# An antibody Fv against a DUF1659 domain-containing protein

The target is a DUF1659 domain-containing protein from Eubacterium.

Target sequence (residues named without a prefix): MAYERQKLKNELKIYLNYGEEGGKIKKKLKTFGGLSTDEAIATPEAVVRTAKALGTLMDPIISDITNVMYYDNIETA

Starting Fv (H: for heavy and L: for light, each chain numbered sequentially): VH: EVQLVESGGGLVKPGGSLRLSCAASGYTLNKYILHWVRQAPGKGLEWIGYIIALADFRHYNEKFKTRFTISVDKAKNSAYLQMNSLRAEDTAVYYCTRHDLKIGALDYWGQGTLVTVSS VL: DIQMTQSPSSLSASVGDRVTITCRASEDIDDDLAWYQQKPGKVPKLLIYDADTLQTGVPSRFSGTGSGTDYTLTISSLQPEDVATYFCQQDVNFSLTFGQGTKLEIK

The two are predicted to dock like this:
């Protein structure tokens, strides 16, 4: 019995502060699928640059930028 | 003023390919996300995928990822949906629609183009 | 994927009636919800975004409420021109999951 881990997908998560609405701070998480699973392509610089480019299409202030790599863990015969 | 016009629909046999076009006017594709959405006869809306031309960023519904490809031509202010290995269940009206991230909604829709996949 | 379930699937009502359509998400969507109207033979049209904000040019008889997973579209006094299918759509992860639609007819 052998085990492997395969990269499944990479998601960009942008945390946004929309400012005050109705007396409360409006904060949201927006998730963009489709980051490269090749970490040589989806470098920290590339992820941050992508998030900032997307930020120009939105009004709120970006508070945090993260990415999440998902793995499939498989048992090989 | 803002318009999206789909074209390229028609009758195609199973296993065939078809390329749909979406010509945008009244705005620049670079400033918004563009989605492809389809509606089978008498059915609901099904999201296919999007492209963010500004970031060269694409994402697809997993159902279509291996057969469908979205692209843009910035010079023509147009988007495309390449559909391969078509099946009868792909018969639908195909829409392109503009996503305004500032409001979080699809504010302009094209008129749609009918794709019929039949023997 | 976030699943969107609309209720009811179809509805008949009289002119002047108050009409309520509900939309339930499989997880919290934090008011990132839009409502669309599709009249017979026409393309979808945006009615409401951010759960409760009317798009420009939409009659004030339309309203949206809700939070978390449960959202409601209300037509305060049904008019003949409101015959359409209504869709909800989540805008959380941009996979754009739509509800299955609610077909509204006049009795």
């Amino acid at each position: 019995m052998a085990y492997e881990r395969q990269k499944l997908k990479n998601e960009l998560k942008i945390y946004l502060n929309y400012g005050e609405e109705g007396g409360k701070i409006k904060k949201k998480l927006k998730t963009f699928g489709g980051l490269s699973t090749d970490e040589a392509i989806a470098t920290p610089e590339a992820v941050v640059r992508t998030a900032k480019a997307l930020g120009t299409l939105m009004d709120p202030i970006i508070s945090d930028i993260t990415n999440v790599m998902y793995y499939d863990n498989i048992e090989t015969a | 003023e803002v318009q999206l016009v789909e074209s390229g629909g028609g009758l195609v046999k199973p296993g065939g390919s078809l390329r749909l076009s979406c010509a945008a006017s009244g705005y620049t594709l670079n400033k918004y996300i563009l989605h492809w959405v389809r509606q089978a006869p008498g059915k609901g809306l099904e999201w296919i995928g999007y492209i963010i031309a500004l970031a060269d960023f694409r994402h697809y519904n997993e159902k279509f990822k291996t057969r469908f490809t979205i692209s843009v031509d910035k010079a023509k202010n147009s988007a495309y949906l390449q559909m391969n290995s078509l099946r009868a269940e792909d018969t639908a009206v195909y829409y392109c629609t503009r996503h305004d991230l500032k409001i979080g909604a699809l504010d302009y829709w094209g008129q749609g183009t009918l794709v019929t996949v039949s023997s | 994927d976030i699943q969107m379930t609309q209720s009811p699937s179809s509805l008949s009502a009289s002119v002047g009636d108050r009409v309520t359509i509900t939309c339930r998400a499989s997880e919290d969507i934090d008011d990132d919800l839009a409502w669309y109207q599709q009249k017979p033979g026409k393309v979808p049209k945006l009615l409401i975004y951010d759960a409760d904000t009317l798009q420009t040019g939409v009659p004030s008889r339309f309203s949206g409420t809700g939070s978390g997973t449960d959202y409601t579209l209300t037509i305060s006094s049904l008019q003949p021109e409101d015959v359409a299918t209504y869709f909800c759509q989540q805008d959380v992860n941009f996979s754009l999951t739509f509800g299955q639609g609610t077909k509204l007819e006049i009795k």

Every structure and binding outcome here is a computed prediction, with no laboratory measurement behind it.

## Heavy-chain loops and their light-chain neighbours

What happens with H:Leu54→Thr + H:Leu101→Phe? Predicted binding is weaker, and the starting design stays. Originally, H:Leu54 in CDR-H2 rests on the target's helical Ala53 and Leu57, while H:Leu101 in CDR-H3 meets Leu57 and Met58. Both are nonpolar contacts that the replacements may disturb, but the variant cannot be placed reliably on the target, so its contacts are unknown.

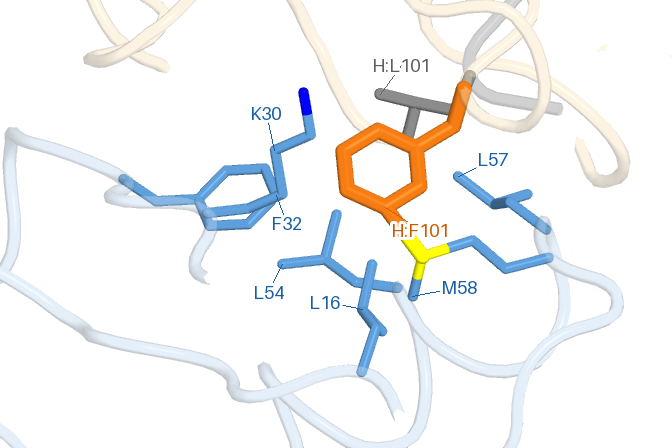
H:Leu101→Phe near target Phe32, Leu57 and Met58, with the old side chain gray, the new one orange and target residues blue. Each close-up shows one of several predicted models, with close polar atoms joined by dashes; the text counts only contacts that most of the models share.

Does removing a charge from CDR-L2, with L:Asp50→Asn, matter? Predicted binding is about the same, so the aspartate stays. Neither side chain holds a steady contact with the target, which probably explains the indifference. Elsewhere, H:His59 gains a hydrogen bond to the Gly34 backbone without evident benefit.

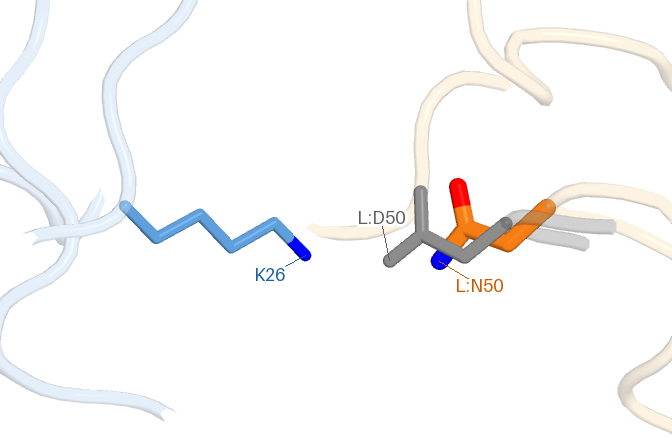
L:Asp50→Asn, shown with target Lys26.

How does the design fare with H:Phe57→Ser + L:Asp91→Ser? The predicted effect is negative, and both are dropped. The ring of H:Phe57 in CDR-H2 lies across Gly33, Gly34 and Leu35, whereas serine only grazes Gly34. In CDR-L3, L:Asp91 holds Lys30 through a salt bridge and a hydrogen bond from its own backbone, and serine keeps neither. H:Tyr50 gains a hydrogen bond to the Gly33 backbone, but the lost packing, the lost charge pairing or both appear to outweigh it.

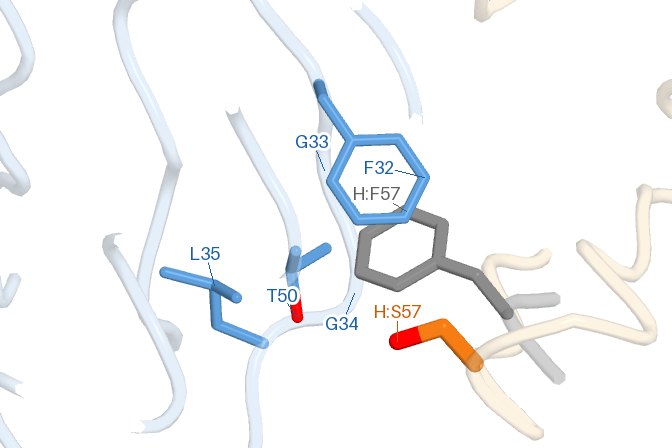
H:Phe57→Ser beside target Gly33, Gly34 and Leu35.

What about L:Val92→Leu, next along CDR-L3? The predicted effect is neutral, and valine remains. Its main-chain hydrogen bond with Thr31, on a target strand, gives way to glancing contacts with Leu29, Lys30 and Thr31. Meanwhile H:Tyr50 and H:His59 gain hydrogen bonds to the backbones of Gly33 and Gly34, respectively, so losses and gains may cancel.

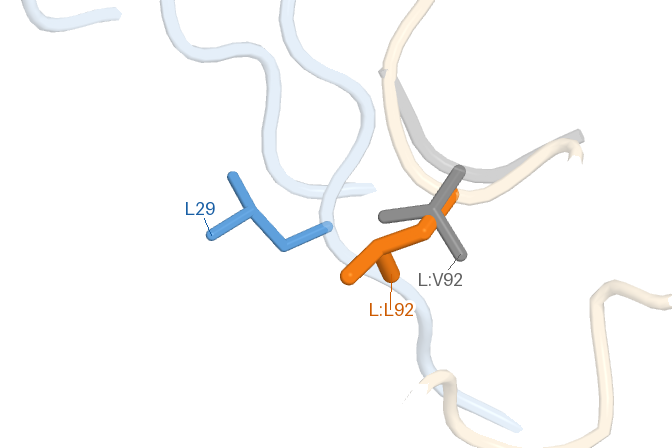
L:Val92→Leu beside target Leu29.

Where does H:Arg58→Met + H:Leu101→Phe lead? To weaker predicted binding, so neither is kept. Position H:58 in CDR-H2 merely brushes Gly34 with either residue. The new ring at H:101 reaches Phe32 as well as Leu57 and Met58, but neighbouring H:Lys102 comes away from Leu57 and Met58, and the L:Asp30 backbone loses its hydrogen bond to Lys28. The ring may unsettle its surroundings, though this trial cannot separate the two replacements.

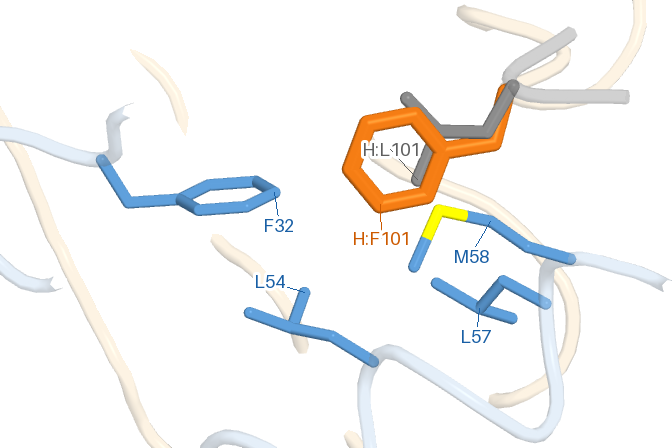
H:Leu101→Phe among target Phe32, Leu54, Leu57 and Met58.

And a smaller residue there, in H:Leu101→Val + L:Asp31→Asn? The predicted effect is negative, leaving the start as the best design so far. Valine may be too short to match leucine's contacts with Leu57 and Met58, while L:Asp31 in CDR-L1 has only a faint contact with Lys28 to lose. That reading is tentative, because the variant has no dependable modelled pose.

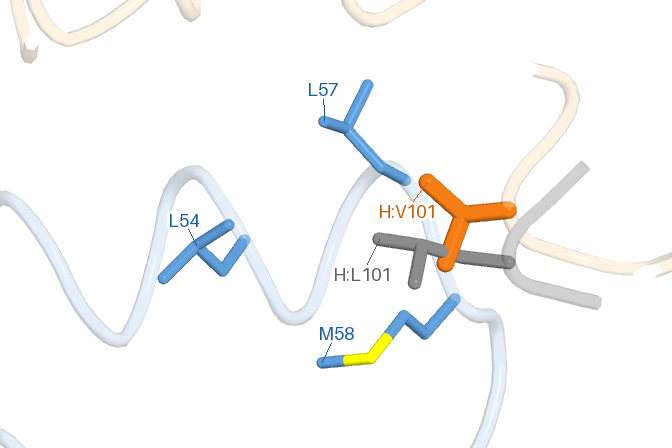
H:Leu101→Val with target Leu54, Leu57 and Met58.

## CDR-L3 and the target strand

What follows from L:Phe94→Ser? Predicted binding is stronger, and this becomes the best design so far. Phenylalanine leans on Lys30 and Phe32; serine still meets Phe32 and adds a main-chain hydrogen bond with Thr31. In the heavy chain, H:Tyr50 and H:His59 bond to the backbones of Gly33 and Gly34, and H:Leu101 now reaches Phe32. Removing the ring plausibly lets the strand settle closer to both chains, so a smaller side chain can improve contacts well beyond its own.

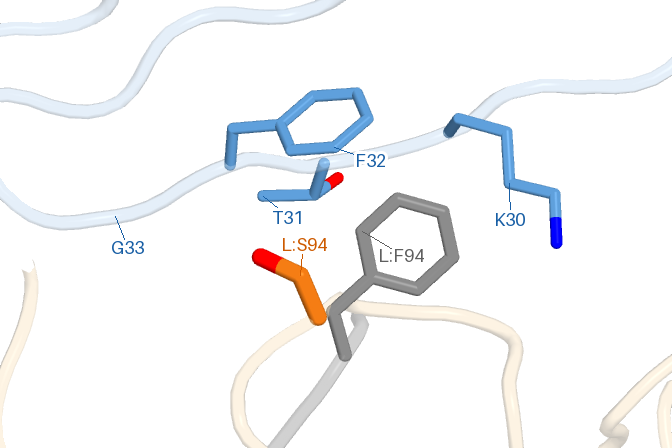
L:Phe94→Ser along target Lys30, Thr31, Phe32 and Gly33.

With L:Ser94 in place, what do we get from H:Lys31→Arg + L:Asp91→Glu? Predicted binding hardly moves, and the pair is not adopted. In CDR-H1, arginine trades lysine's slight contact with Leu57 for a hydrogen bond to the Thr56 backbone. Glutamate preserves the salt bridge to Lys30 but loses the accompanying backbone hydrogen bond. Both charges are conserved, and the bonding changes may offset each other.

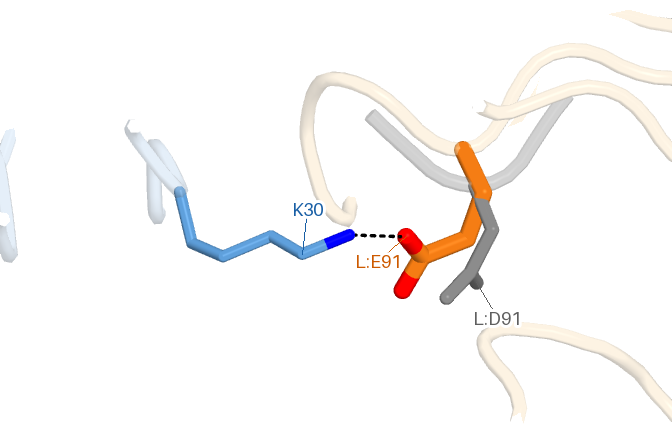
L:Asp91→Glu beside target Lys30.

## Between the target's strand and helix

What does H:Leu101→Phe do by itself? Its predicted effect is negative, so leucine stays. Leucine touches Phe32, Leu57 and Met58, while the ring exchanges Leu57 for Lys30. H:Phe57 gains contact with Phe32, but the hydrogen bonds from H:Tyr50 to Gly33 and from L:Ser94 to Thr31 disappear, as does the packing of L:Asn93 against Thr31. Here the cost belongs to one replacement, and it suggests that shape matters at this site as well as hydrophobicity.

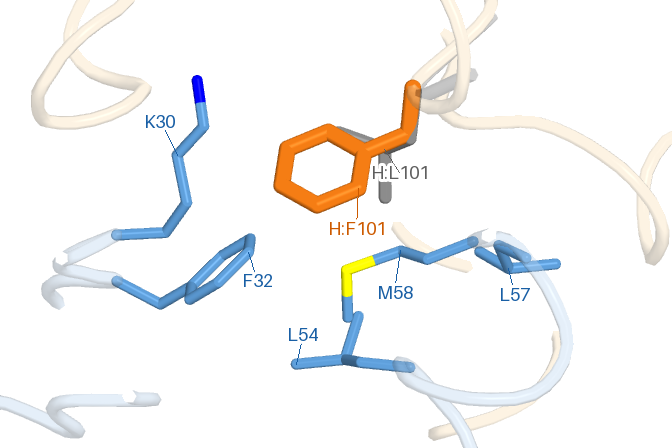
H:Leu101→Phe with target Lys30, Phe32, Leu57 and Met58.

How is H:Leu54→Met received on the helix? Predicted binding is essentially unchanged, and leucine is retained. In the best design so far it rests on Ala53, and methionine touches both Ala53 and Leu57. The site seems to accept either nonpolar chain, with no clear reward for the added reach.

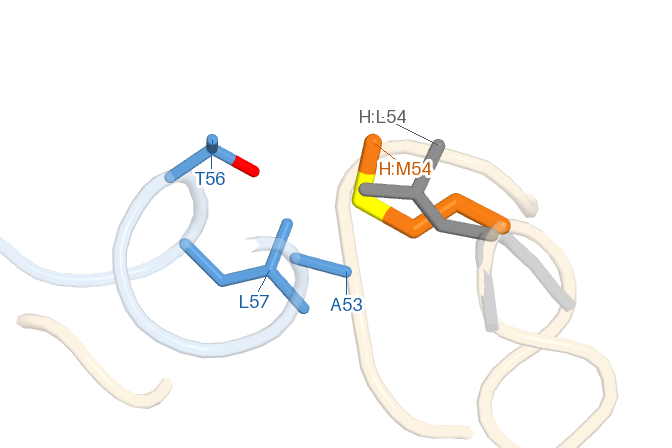
H:Leu54→Met against target Ala53, Thr56 and Leu57.

What should we expect of H:Leu101→Tyr + L:Asp32→Glu? Predicted binding comes out weaker, and both are set aside. Tyrosine keeps Phe32 and Met58 but loses Leu57, while either acid at L:32 in CDR-L1 pairs with Lys28 and Lys30. H:Ile52 and H:Phe57 gain contact with Phe32, but the L:Asp91 backbone no longer bonds to Lys30. The previous result for phenylalanine makes tyrosine the likelier cause, although the longer acid could contribute.

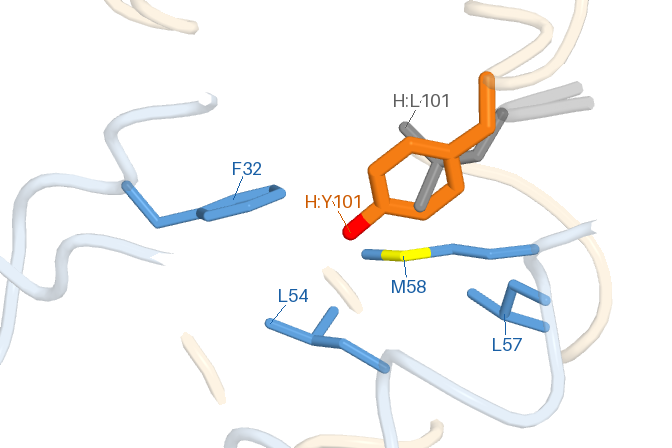
H:Leu101→Tyr among target Phe32, Leu54, Leu57 and Met58.

What if we make H:Arg58→Lys + L:Ser94→Phe? The predicted effect is negative, so H:Arg58 and L:Ser94 remain. Either basic residue at H:58 only skims Gly33 and Gly34. The restored phenylalanine lies against Lys30 and Phe32 again, and the main-chain bond with Thr31 is gone. Although two residues change, this agrees with the earlier trial that isolates L:94.

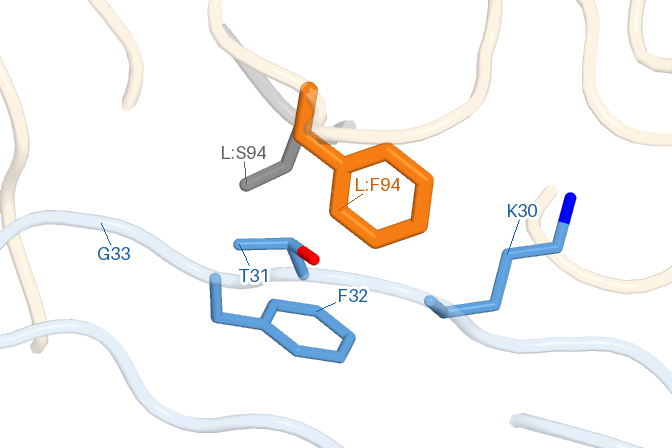
L:Ser94→Phe beside target Lys30, Thr31 and Phe32.

## CDR-H2 and CDR-H3 across the target surface

What comes of H:Phe57→Leu + H:Gly104→Asp? Predicted binding is far stronger, and both join L:Ser94 in the best design so far. Glycine at H:104 has no lasting target contact, but aspartate forms a salt bridge with Lys30. Leucine at H:57 keeps Gly34 and Leu35 while giving up the ring's contacts with Gly33 and Thr50.

Nearby, H:Ile52 gains Phe32 and H:Ala55 gains target Leu54, whereas H:His59 lets go of Gly34 and H:Lys102 of Met58. The new charge pair is an appealing explanation, but CDR-H2 may also sit better, and neither replacement is tested alone.

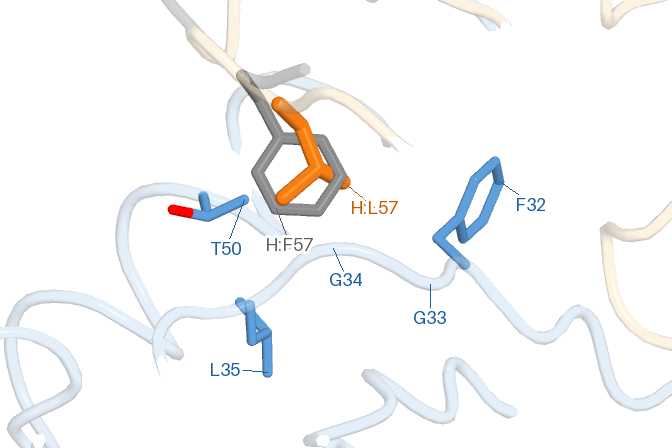
H:Phe57→Leu near target Gly33, Gly34, Leu35 and Thr50.

How does the helix take to H:Leu54→Asp + H:Ala55→Tyr? The predicted effect is strongly negative, and the pair is discarded. Leucine's contacts with Ala53 and Leu57 vanish, and aspartate finds no steady partner. Tyrosine keeps alanine's contact with target Leu54, and both touches Ala53 and bonds to its backbone. Phe32 gains H:Ile33 as a neighbour but loses L:Ser94. A carboxylate is costly to strip of water and probably suits this nonpolar patch poorly, though tyrosine's bulk may share the blame.

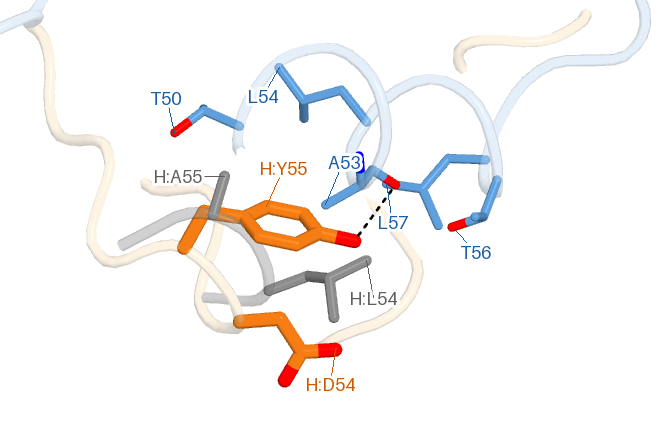
H:Leu54→Asp + H:Ala55→Tyr facing target Ala53, Leu54 and Leu57.

Which way does H:Leu57→Val + H:Leu101→Phe go? Predicted binding is much weaker, so both leucines stay. Valine holds Gly34 but no longer reaches Leu35. Phenylalanine adds target Leu54 to Phe32, Leu57 and Met58, yet H:Lys102 loses its contact with target Leu57. Too little reach at one site may compound too much bulk at the other.

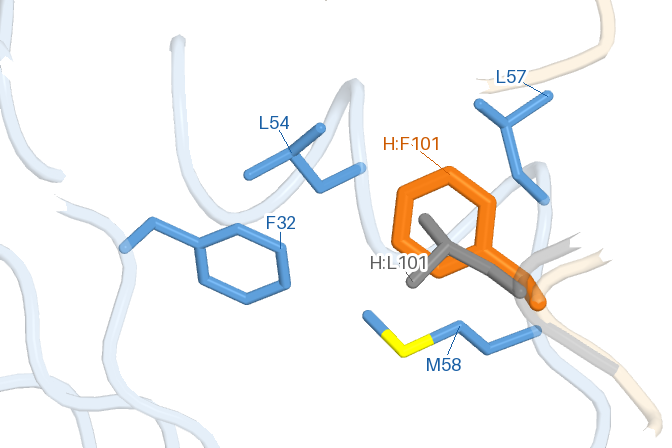
H:Leu101→Phe surrounded by target Phe32, Leu54, Leu57 and Met58.

What is the result of H:Ala55→Val + L:Asn93→Ser? The predicted effect is positive, and both are carried forward. Valine keeps alanine's contact with target Leu54 and extends to Thr50, a helical turn away. Position L:93 only grazes Thr31 before and after, while H:Asp104 now also packs against Lys30. A modest nonpolar addition against the helix could explain the gain, but a contribution from serine cannot be excluded.

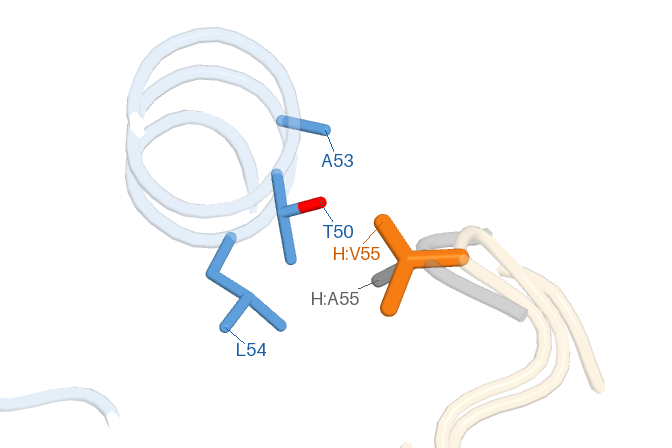
H:Ala55→Val against target Thr50, Ala53 and Leu54.

## The whole interface

The best design overall carries H:Ala55→Val + H:Phe57→Leu + H:Gly104→Asp + L:Asn93→Ser + L:Phe94→Ser. Its predicted binding is far stronger than that of the start, and its interface is modelled with confidence.

Final sequence: VH: EVQLVESGGGLVKPGGSLRLSCAASGYTLNKYILHWVRQAPGKGLEWIGYIIALVDLRHYNEKFKTRFTISVDKAKNSAYLQMNSLRAEDTAVYYCTRHDLKIDALDYWGQGTLVTVSS VL: DIQMTQSPSSLSASVGDRVTITCRASEDIDDDLAWYQQKPGKVPKLLIYDADTLQTGVPSRFSGTGSGTDYTLTISSLQPEDVATYFCQQDVSSSLTFGQGTKLEIK

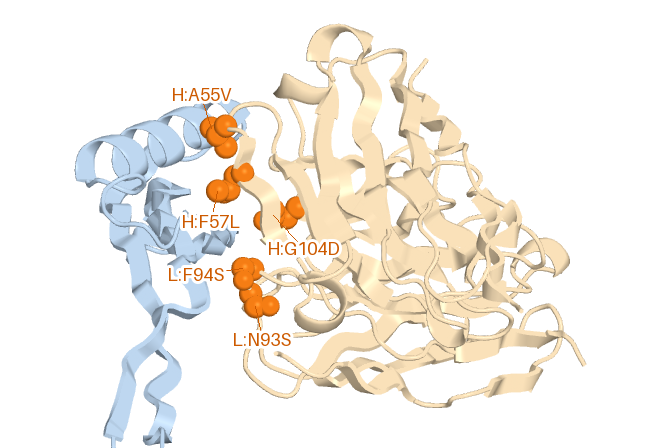
The final complex, with the target pale blue, the binder pale orange and side chains that differ from the start as orange spheres.

What, then, does this target want? Over Phe32, the helix and the adjoining loops, the predictions favor aliphatic side chains of moderate size: H:Ile52, H:Leu54, H:Val55, H:Leu57 and H:Leu101. Methionine is tolerated at H:54, but every variant lacking leucine at H:101 has weaker predicted binding.

Beside that patch they favor complementary charges, with L:Asp32 pairing with Lys28 and Lys30, H:Asp104 with Lys30, and H:Lys102 with Asp59. Hydrogen bonds from H:Tyr50 to the Gly33 backbone and from the L:Asp30 backbone to Lys28 line the strand. At L:94 they favor a small serine, which in the final model rests on Thr31 and Phe32 and hydrogen-bonds to Glu11 in place of Thr31.

The predictions argue most directly against phenylalanine at H:101 or L:94. On the less certain evidence of paired replacements, they also disfavor tyrosine or valine at H:101, a polar or acidic residue at H:54, a side chain shorter than leucine at H:57, and loss of the acid at L:91.